Researcher: The target is a nucleotidyltransferase family protein: MLKTAILLVGGKALRLRPYTENIPKCMVEVNGRPLIEWIFEWLKENGIRNIILGVAYKKEVIMNYLGDGSKLGLNIKYNDHSAATGTGEAIRLAIENCQVNDENFIAMNGDELSDISLKNLLRFHLEHEGLATMVTAPLRSQFGVVEIDENHTVTNFKEKPVINNKFVNAGIYIFNRGIKEYLPEKGRLEETTFVNLAKEGKLKSFKYFGFWNTLNTSKDLENMKKSVENLKI

The starting design is an 82-residue minibinder: MKFEFELKKEGKTFYDLFAKRFSENGELEDENSTQASIEDTEDGSLDSAVKKMIEQYANILKERGVNVSPEEILKQYKEQNQ

In silico complex, binder last:
């Protein structure tokens, strides 16, 4: 059973200015609610009440707004990783400082919104012998994609297609507690932990084909607003 | 258009469906894989999980501008694997 989620919410997200000039990315509103509260509803619907927020940029805004989480039906702890050199160090510090002893737990970027079934994700995680499950999604080109022959002739053009059989890291994970042996003293998950787990066959991909959206740019915010409207219950 | 399929068990309940789509001329146009658990179906059957994976694949094809129904894809799957 999943009980705990570590969310990294310290990013500045410079490409979202002016929205993020005075607030952290996770506090940007989507249809009148901070993004982080949409994520919390998803976690709560899946039975997760223990939240660890890795904070840095504008942490006082987050902490003043969310408090201990009791008004939201949550238990929120904060880990300040302002001095951390990347996501891997931040996760390790959160585990150590907030005493995460769960056999399996959620780790994620605090800007990922989805309707993934965590029941299904956990089932997948428990069915393999790896230490980590990474949610992945189809790679979608941001540009038109061309096929070119040996004479430099464009023989096919597709605008912003899904790229065949390629998947991207969706920033949502289940980690087994054994992950601690793979978390770096310094650096990013993507450059240390995931590389080493992949070499050892201990990083498994949960392919997700449903709703997943990340907030990186003003265009992403516009798209997310539309997606949330389609998810109205 | 023509499809070829490979179904692979990836765990106790999870399966991957690998699909290739060919033009009328026999040229490979795309390939992808989709995934489902039999536990995420109403009846716990592999047939229902395959149907889910084909629906996922049909959605990918729709995003690529390919107009084909999940029912047509499933029909070809059944002809090749049953």
């Amino acid at each position: 059973m999943l009980k705990t989620a570590i969310l990294l919410v310290g990013g500045k997200a410079l490409r979202l200015r002016p929205y993020t000039e005075n607030i952290p990315k996770c506090m940007v509103e989507v249809n009148g609610r901070p993004l982080i509260e949409w994520i919390f509803e998803w976690l709560k619907e899946n039975g997760i009440r223990n939240i660890i927020l890795g904070v840095a940029y504008k942490k006082e805004v987050i902490m003043n707004y969310l408090g201990d989480g009791s008004k939201l039906g949550l238990n929120i702890k904060y880990n300040d990783h302002s001095a951390a050199t990347g996501t891997g160090e931040a996760i390790r510090l959160a585990i150590e400082n907030c005493q995460v002893n769960d056999e399996n737990f959620i780790a994620m970027n605090g800007d990922e919104l989805s309707d993934i079934s965590l029941k299904n994700l956990l089932r997948f995680h428990l069915e393999h012998e790896g230490l980590a499950t990474m949610v992945t999604a189809p790679l979608r080109s941001q540009f038109g994609v061309v096929e070119i022959d040996e004479n430099h002739t464009v023989t096919n053009f597709k605008e912003k297609p899904v790229i065949n059989n390629k998947f991207v890291n969706a920033g949502i994970y289940i980690f087994n507690r054994g992950i601690k042996e793979y978390l770096p003293e310094k650096g990013r998950l993507e450059e240390t932990t995931f590389v080493n787990l992949a070499k050892e066959g201990k990083l498994k991909s949960f392919k997700y084909f449903g709703f997943w959206n990340t907030l990186n740019t003003s265009k992403d915010l516009e798209n997310m607003k539309k997606s949330v409207e389609n998810l109205k219950i | 258009m023509k499809f070829e399929f490979e179904l692979k068990k990836e765990g106790k309940t999870f399966y991957d469906l690998f699909a290739k789509r060919f033009s009328e001329n026999g040229e490979l146009e795309d390939e992808n894989s989709t995934q489902a658990s039999i536990e995420d179906t109403e009846d716990g059957s592999l047939d229902s999980a395959v149907k889910k994976m084909i629906e996922q694949y049909a959605n990918i094809l729709k995003e690529r501008g390919v107009n084909v129904s999940p029912e047509e894809i499933l029909k070809q799957y059944k002809e090749q694997n049953q």

How does it sit?

Modeller: Its second strand lies against the target's helical R123, F124 and E127. Its third strand runs past target N164, N165 and K207, and its first helix covers target V162 and F209. All structures and binding effects here are computed, and only experiments could confirm them.

Researcher: The first step mutates the binder with D30→E, S37→A and R64→K. What happens?

Modeller: D30 rests on target N164, S37 grazes target N120 and R123, and R64 hydrogen-bonds to the target's N164 and V162 backbone. Predicted binding is reduced. K64 loses the V162 bond, and binder F14 and Q35 also lose hydrogen bonds, which may outweigh new salt bridges to target R123.

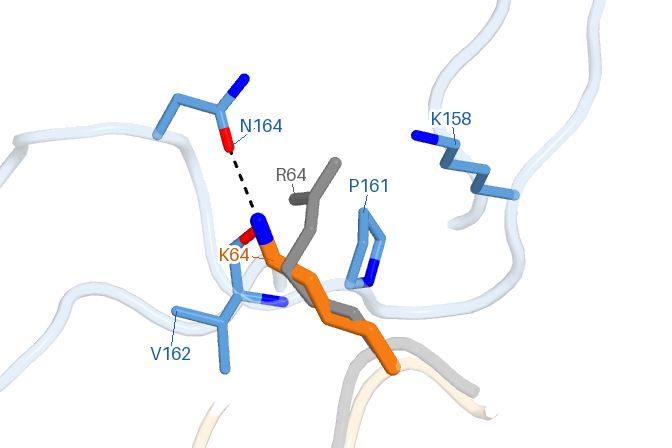
R64→K, with the old side chain gray, the new one orange, and target K158, P161, V162 and N164 blue. Each close-up shows one of several predicted models, with close polar atoms joined by dashes; the discussion ignores those that don't recur across predictions.

Researcher: Back on the starting design, what about T13→N and Q35→D?

Modeller: T13 hydrogen-bonds to target E127, while Q35 touches target F124 and bonds to the K207 backbone. The pair is predicted to weaken binding greatly, and no reliable placement emerges. Disturbing the E127 bonds or putting charge beside an aromatic ring could be responsible.

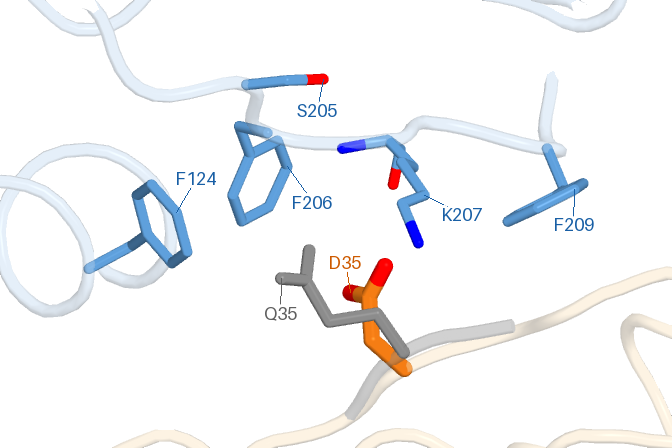
Q35→D beside target F124, F206 and K207.

Researcher: And Q35→M with Q56→Y?

Modeller: Q35 sits against target F124, and Q56 against target F209. Predicted binding is improved, making this the running best. M35 now contacts target F124, F206 and K207, and Y56 stays on F209. Less polar side chains probably suit this aromatic surface, though neither mutation is tested alone.

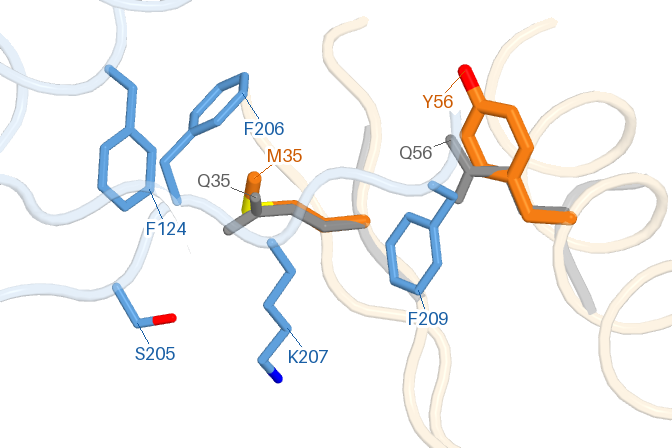
Q35→M and Q56→Y with target F124, F206, K207 and F209.

Researcher: Carrying those forward, what do E10→Q and F14→W do?

Modeller: E10 only brushes target E127, whereas F14 nestles among target N120, R123, F124, E127 and F206. This step reduces predicted binding. W14 gains a backbone hydrogen bond to E127 but loses R123, so the larger ring may fit less well.

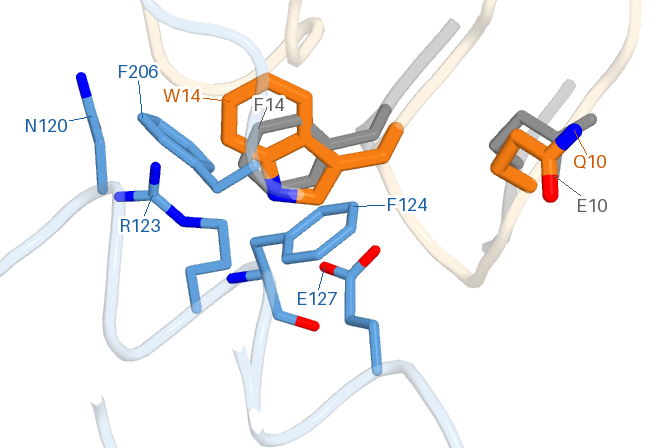
F14→W and E10→Q near target R123, F124 and E127.

Researcher: How about F14→L and T34→I?

Modeller: F14 fills that same site, and T34 leans on target F209. Predicted binding is sharply reduced, with no dependable bound arrangement. Leucine may not replace the ring's broad contact, but I34 could also contribute.

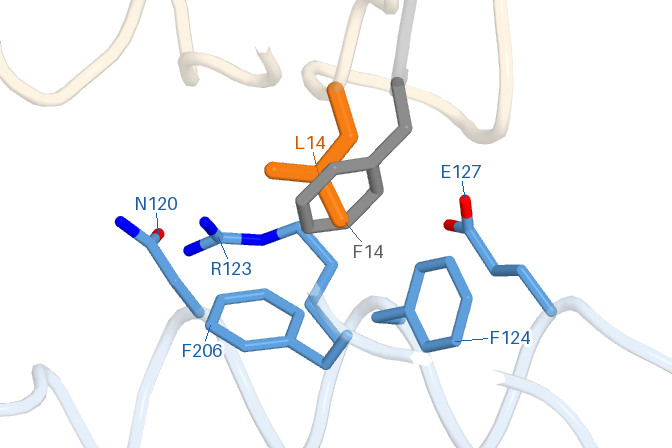
F14→L among target R123, F124, E127 and F206.

Researcher: What follows from N32→A and E39→D?

Modeller: N32 hydrogen-bonds to the backbone of target N165, and E39 lies against target R123. These mutations are predicted to weaken binding substantially. D39 gains a salt bridge to R123, but A32 hardly reaches N165, and binder F14 loses target N120. The missing asparagine bond is a plausible cause.

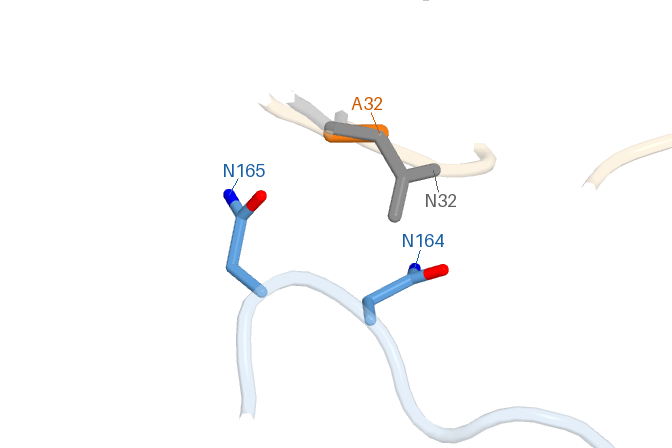
N32→A beside target N164 and N165.

Researcher: And S37→H with I60→D?

Modeller: S37 skims target N120 and R123, while I60 presses on target F209. Predicted binding falls steeply, and the binder's position is uncertain. Aspartate probably suits that nonpolar ring poorly, although histidine's bulk might matter too.

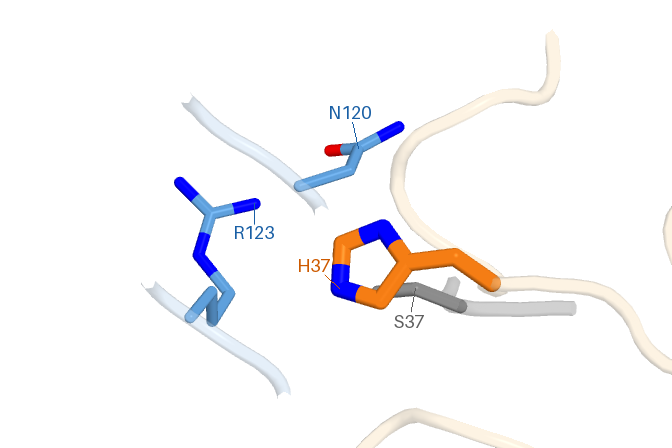
S37→H near target N120 and R123.

Researcher: What about G11→M, E31→I and D40→S?

Modeller: G11 has little contact with target E127, as does E31 with target N164 and N165; D40 rests on target N120. Predicted binding is reduced. Yet M11 reaches target F124, E127 and H128, S40 hydrogen-bonds to N120, and I31 stays peripheral. The contacts don't explain the decline.

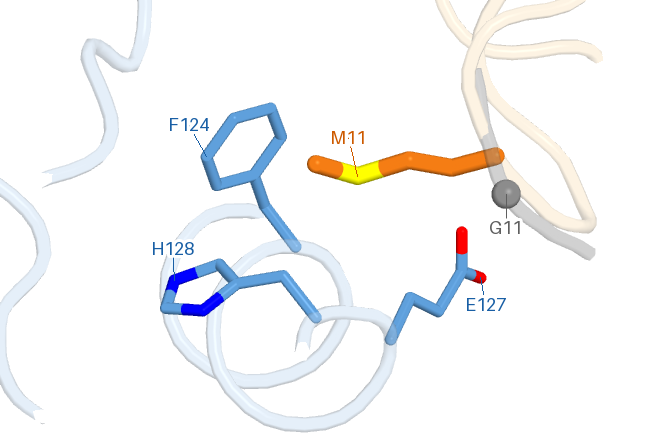
G11→M with target F124, E127 and H128.

Researcher: Suppose the step is K12→R, D16→E and T34→M?

Modeller: K12 bonds through its backbone to target E127, D16 grazes target K207, and T34 meets target F209. The combination is predicted to weaken binding. R12 and M34 keep those contacts and E16 forms a salt bridge with K207, but binder M35 loses its contact there, perhaps a poor trade.

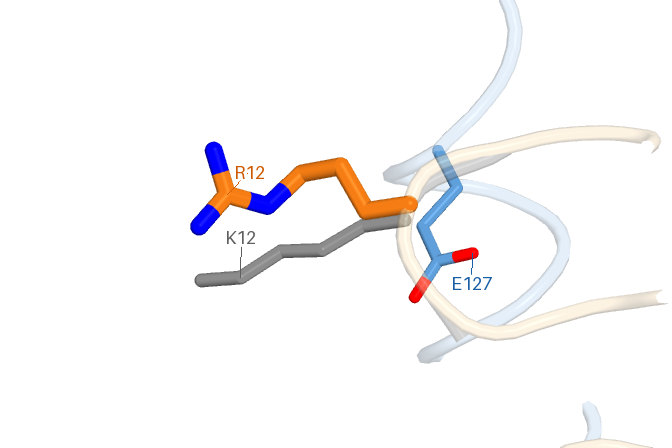
K12→R beside target E127.

Researcher: And K12→Q with E39→A?

Modeller: K12 holds target E127, and E39 touches target R123. Predicted binding is improved, so both mutations join the running best. Q12 and A39 make the same contacts as their predecessors, leaving the gain unexplained.

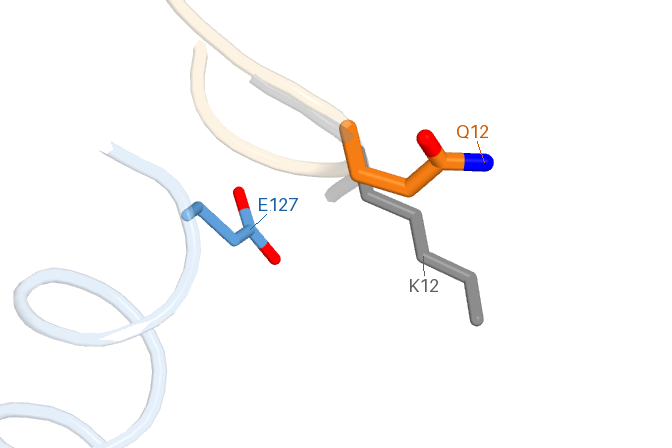
K12→Q beside target E127.

Researcher: From there, how do F14→M and S33→D fare?

Modeller: F14 occupies its site by target F124 and F206, and S33 hydrogen-bonds to target K207. Predicted binding is greatly reduced, without a trustworthy model of the complex. Flexible methionine may be a poor substitute for a flat ring, though D33's effect cannot be separated.

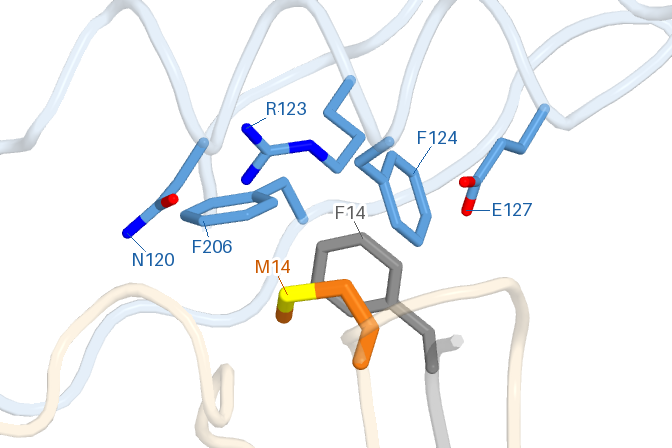
F14→M among target R123, F124, E127 and F206.

Researcher: What about Q12→T and T13→R?

Modeller: Both existing residues hydrogen-bond to target E127. The step is predicted to weaken binding severely, and the docking is unresolved. Arginine might complement glutamate's charge, but it probably cannot reproduce threonine's short-range bond.

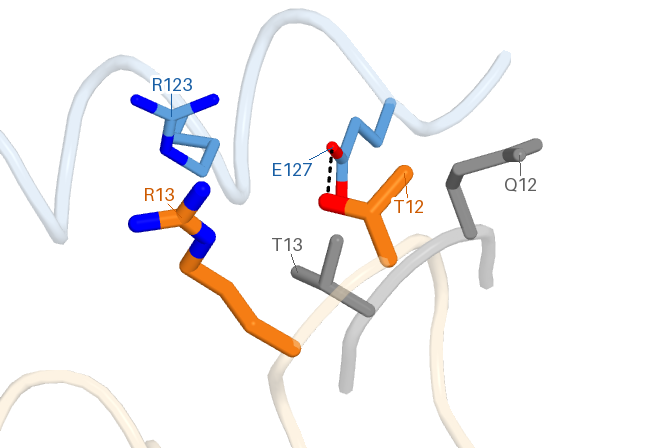
T13→R and Q12→T near target R123 and E127.

Researcher: And T13→K, D30→T and E63→T?

Modeller: T13 bonds to target E127, D30 brushes target N164, and E63 forms a salt bridge with target R140. There is a large drop in predicted binding. K13 leaves E127 and sits by the like-charged target R123. T63 gains a bond to the target's V162 backbone but gives up the salt bridge, T30 changes little, and binder N32 loses its hydrogen bonds. The repulsion and lost bonds may add up.

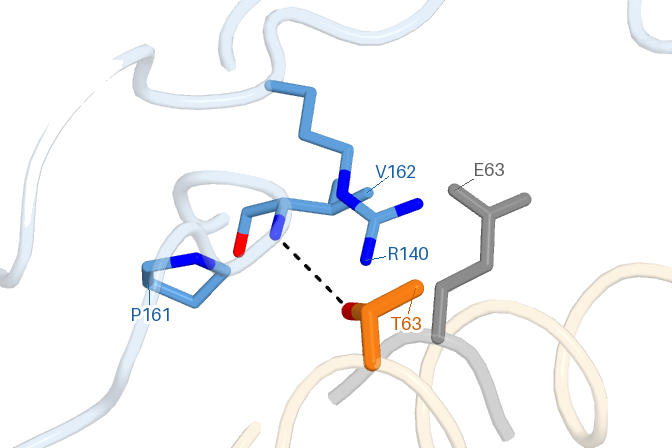
E63→T with target R140, P161 and V162.

Researcher: What do T13→F and E31→R give?

Modeller: T13 engages target E127, and E31 pairs backbone to backbone with target N165. Predicted binding is much reduced, and no convincing pose appears. Phenylalanine lacks threonine's hydroxyl, a likely handicap, though every T13 replacement comes with other mutations.

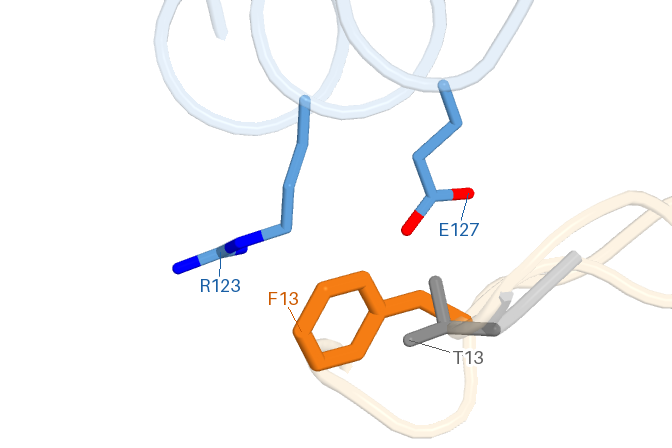
T13→F near target R123 and E127.

Researcher: How about F14→Y, D40→R and E63→G?

Modeller: F14 sits against the target helix, D40 touches target N120, and E63 pairs with target R140. Together the mutations are predicted to weaken binding markedly, leaving no reliable contacts to inspect. Glycine removes the salt-bridging group and may loosen the binder's helix, while R40 could repel target R123 and Y14 could crowd its site.

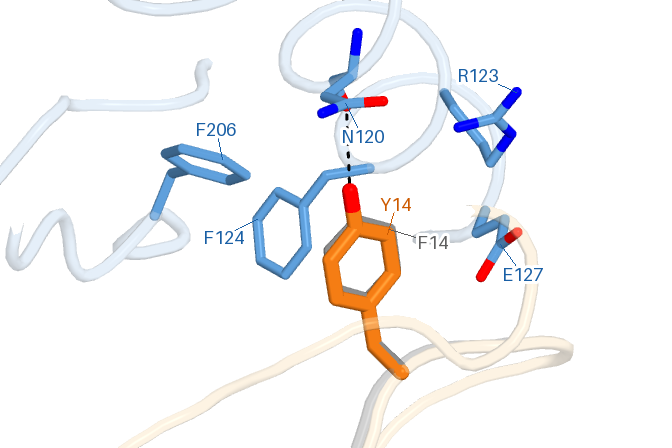
F14→Y among target N120, R123, F124 and F206.

Researcher: And D40→E, R64→N and N81→F?

Modeller: D40 touches target N120. R64 bonds to target V162 and N164 but lies near the target's positive K158, and N81 has no lasting contact. This step is predicted to strengthen binding and becomes the running best. E40 adds a hydrogen bond to N120, N64 keeps the V162 backbone bond while settling against target P161 and V162, and F81 makes no steady contact. Longer reach at 40 and relief of repulsion at 64 may both help.

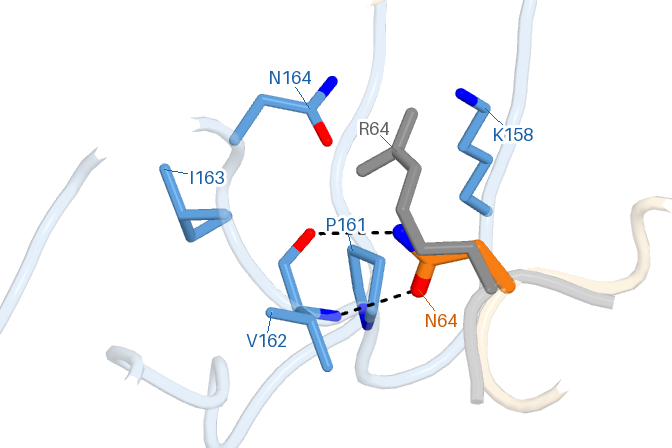
R64→N with target K158, P161, V162 and N164.

Researcher: What happens with G11→A, E29→R and N64→E?

Modeller: G11 and E29 lightly touch target E127 and N164 respectively, while N64 bonds to the target's V162 backbone. Predicted binding is strongly reduced, and the binder cannot be placed with confidence. Glutamate's side chain cannot donate a hydrogen bond as asparagine's does, which may matter, as may lost loop flexibility at 11.

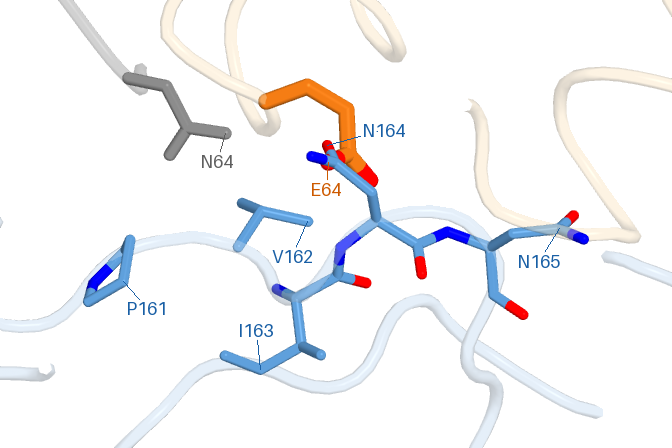
N64→E, laid onto the earlier design's pose, near target P161, V162 and N164.

Researcher: Which design is best overall?

Modeller: The one carrying K12→Q, Q35→M, E39→A, D40→E, Q56→Y, R64→N and N81→F. Its modelled interface is confident, and predicted binding is greatly improved over the start: MKFEFELKKEGQTFYDLFAKRFSENGELEDENSTMASIAETEDGSLDSAVKKMIEYYANILKENGVNVSPEEILKQYKEQFQ

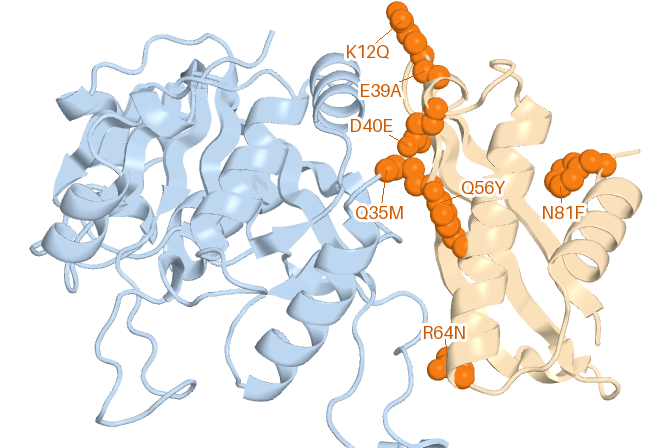
The final complex, with the target pale blue, the binder pale orange and side chains that differ from the start as orange spheres.

Researcher: So what does this target want from a binder?

Modeller: The predictions favor threonine at binder position 13 to hydrogen-bond with target E127, and phenylalanine at 14 against the target's helix and F206. They favor hydrophobic or aromatic side chains, binder M35, Y56 and I60, over target F124, F206 and F209. Around these, they favor well-placed polar groups: binder N32 and S33 toward target N164, N165 and K207, binder E40 toward target N120, binder E63 toward target R140, and a neutral hydrogen-bond donor at 64 toward target V162.

Because the mutations come in groups, these preferences are inferences. With that caution, the predictions argue against replacing binder T13, F14, N32 or E63, putting acids at 35, 60 or 64, or assuming that an extra contact or salt bridge is an improvement.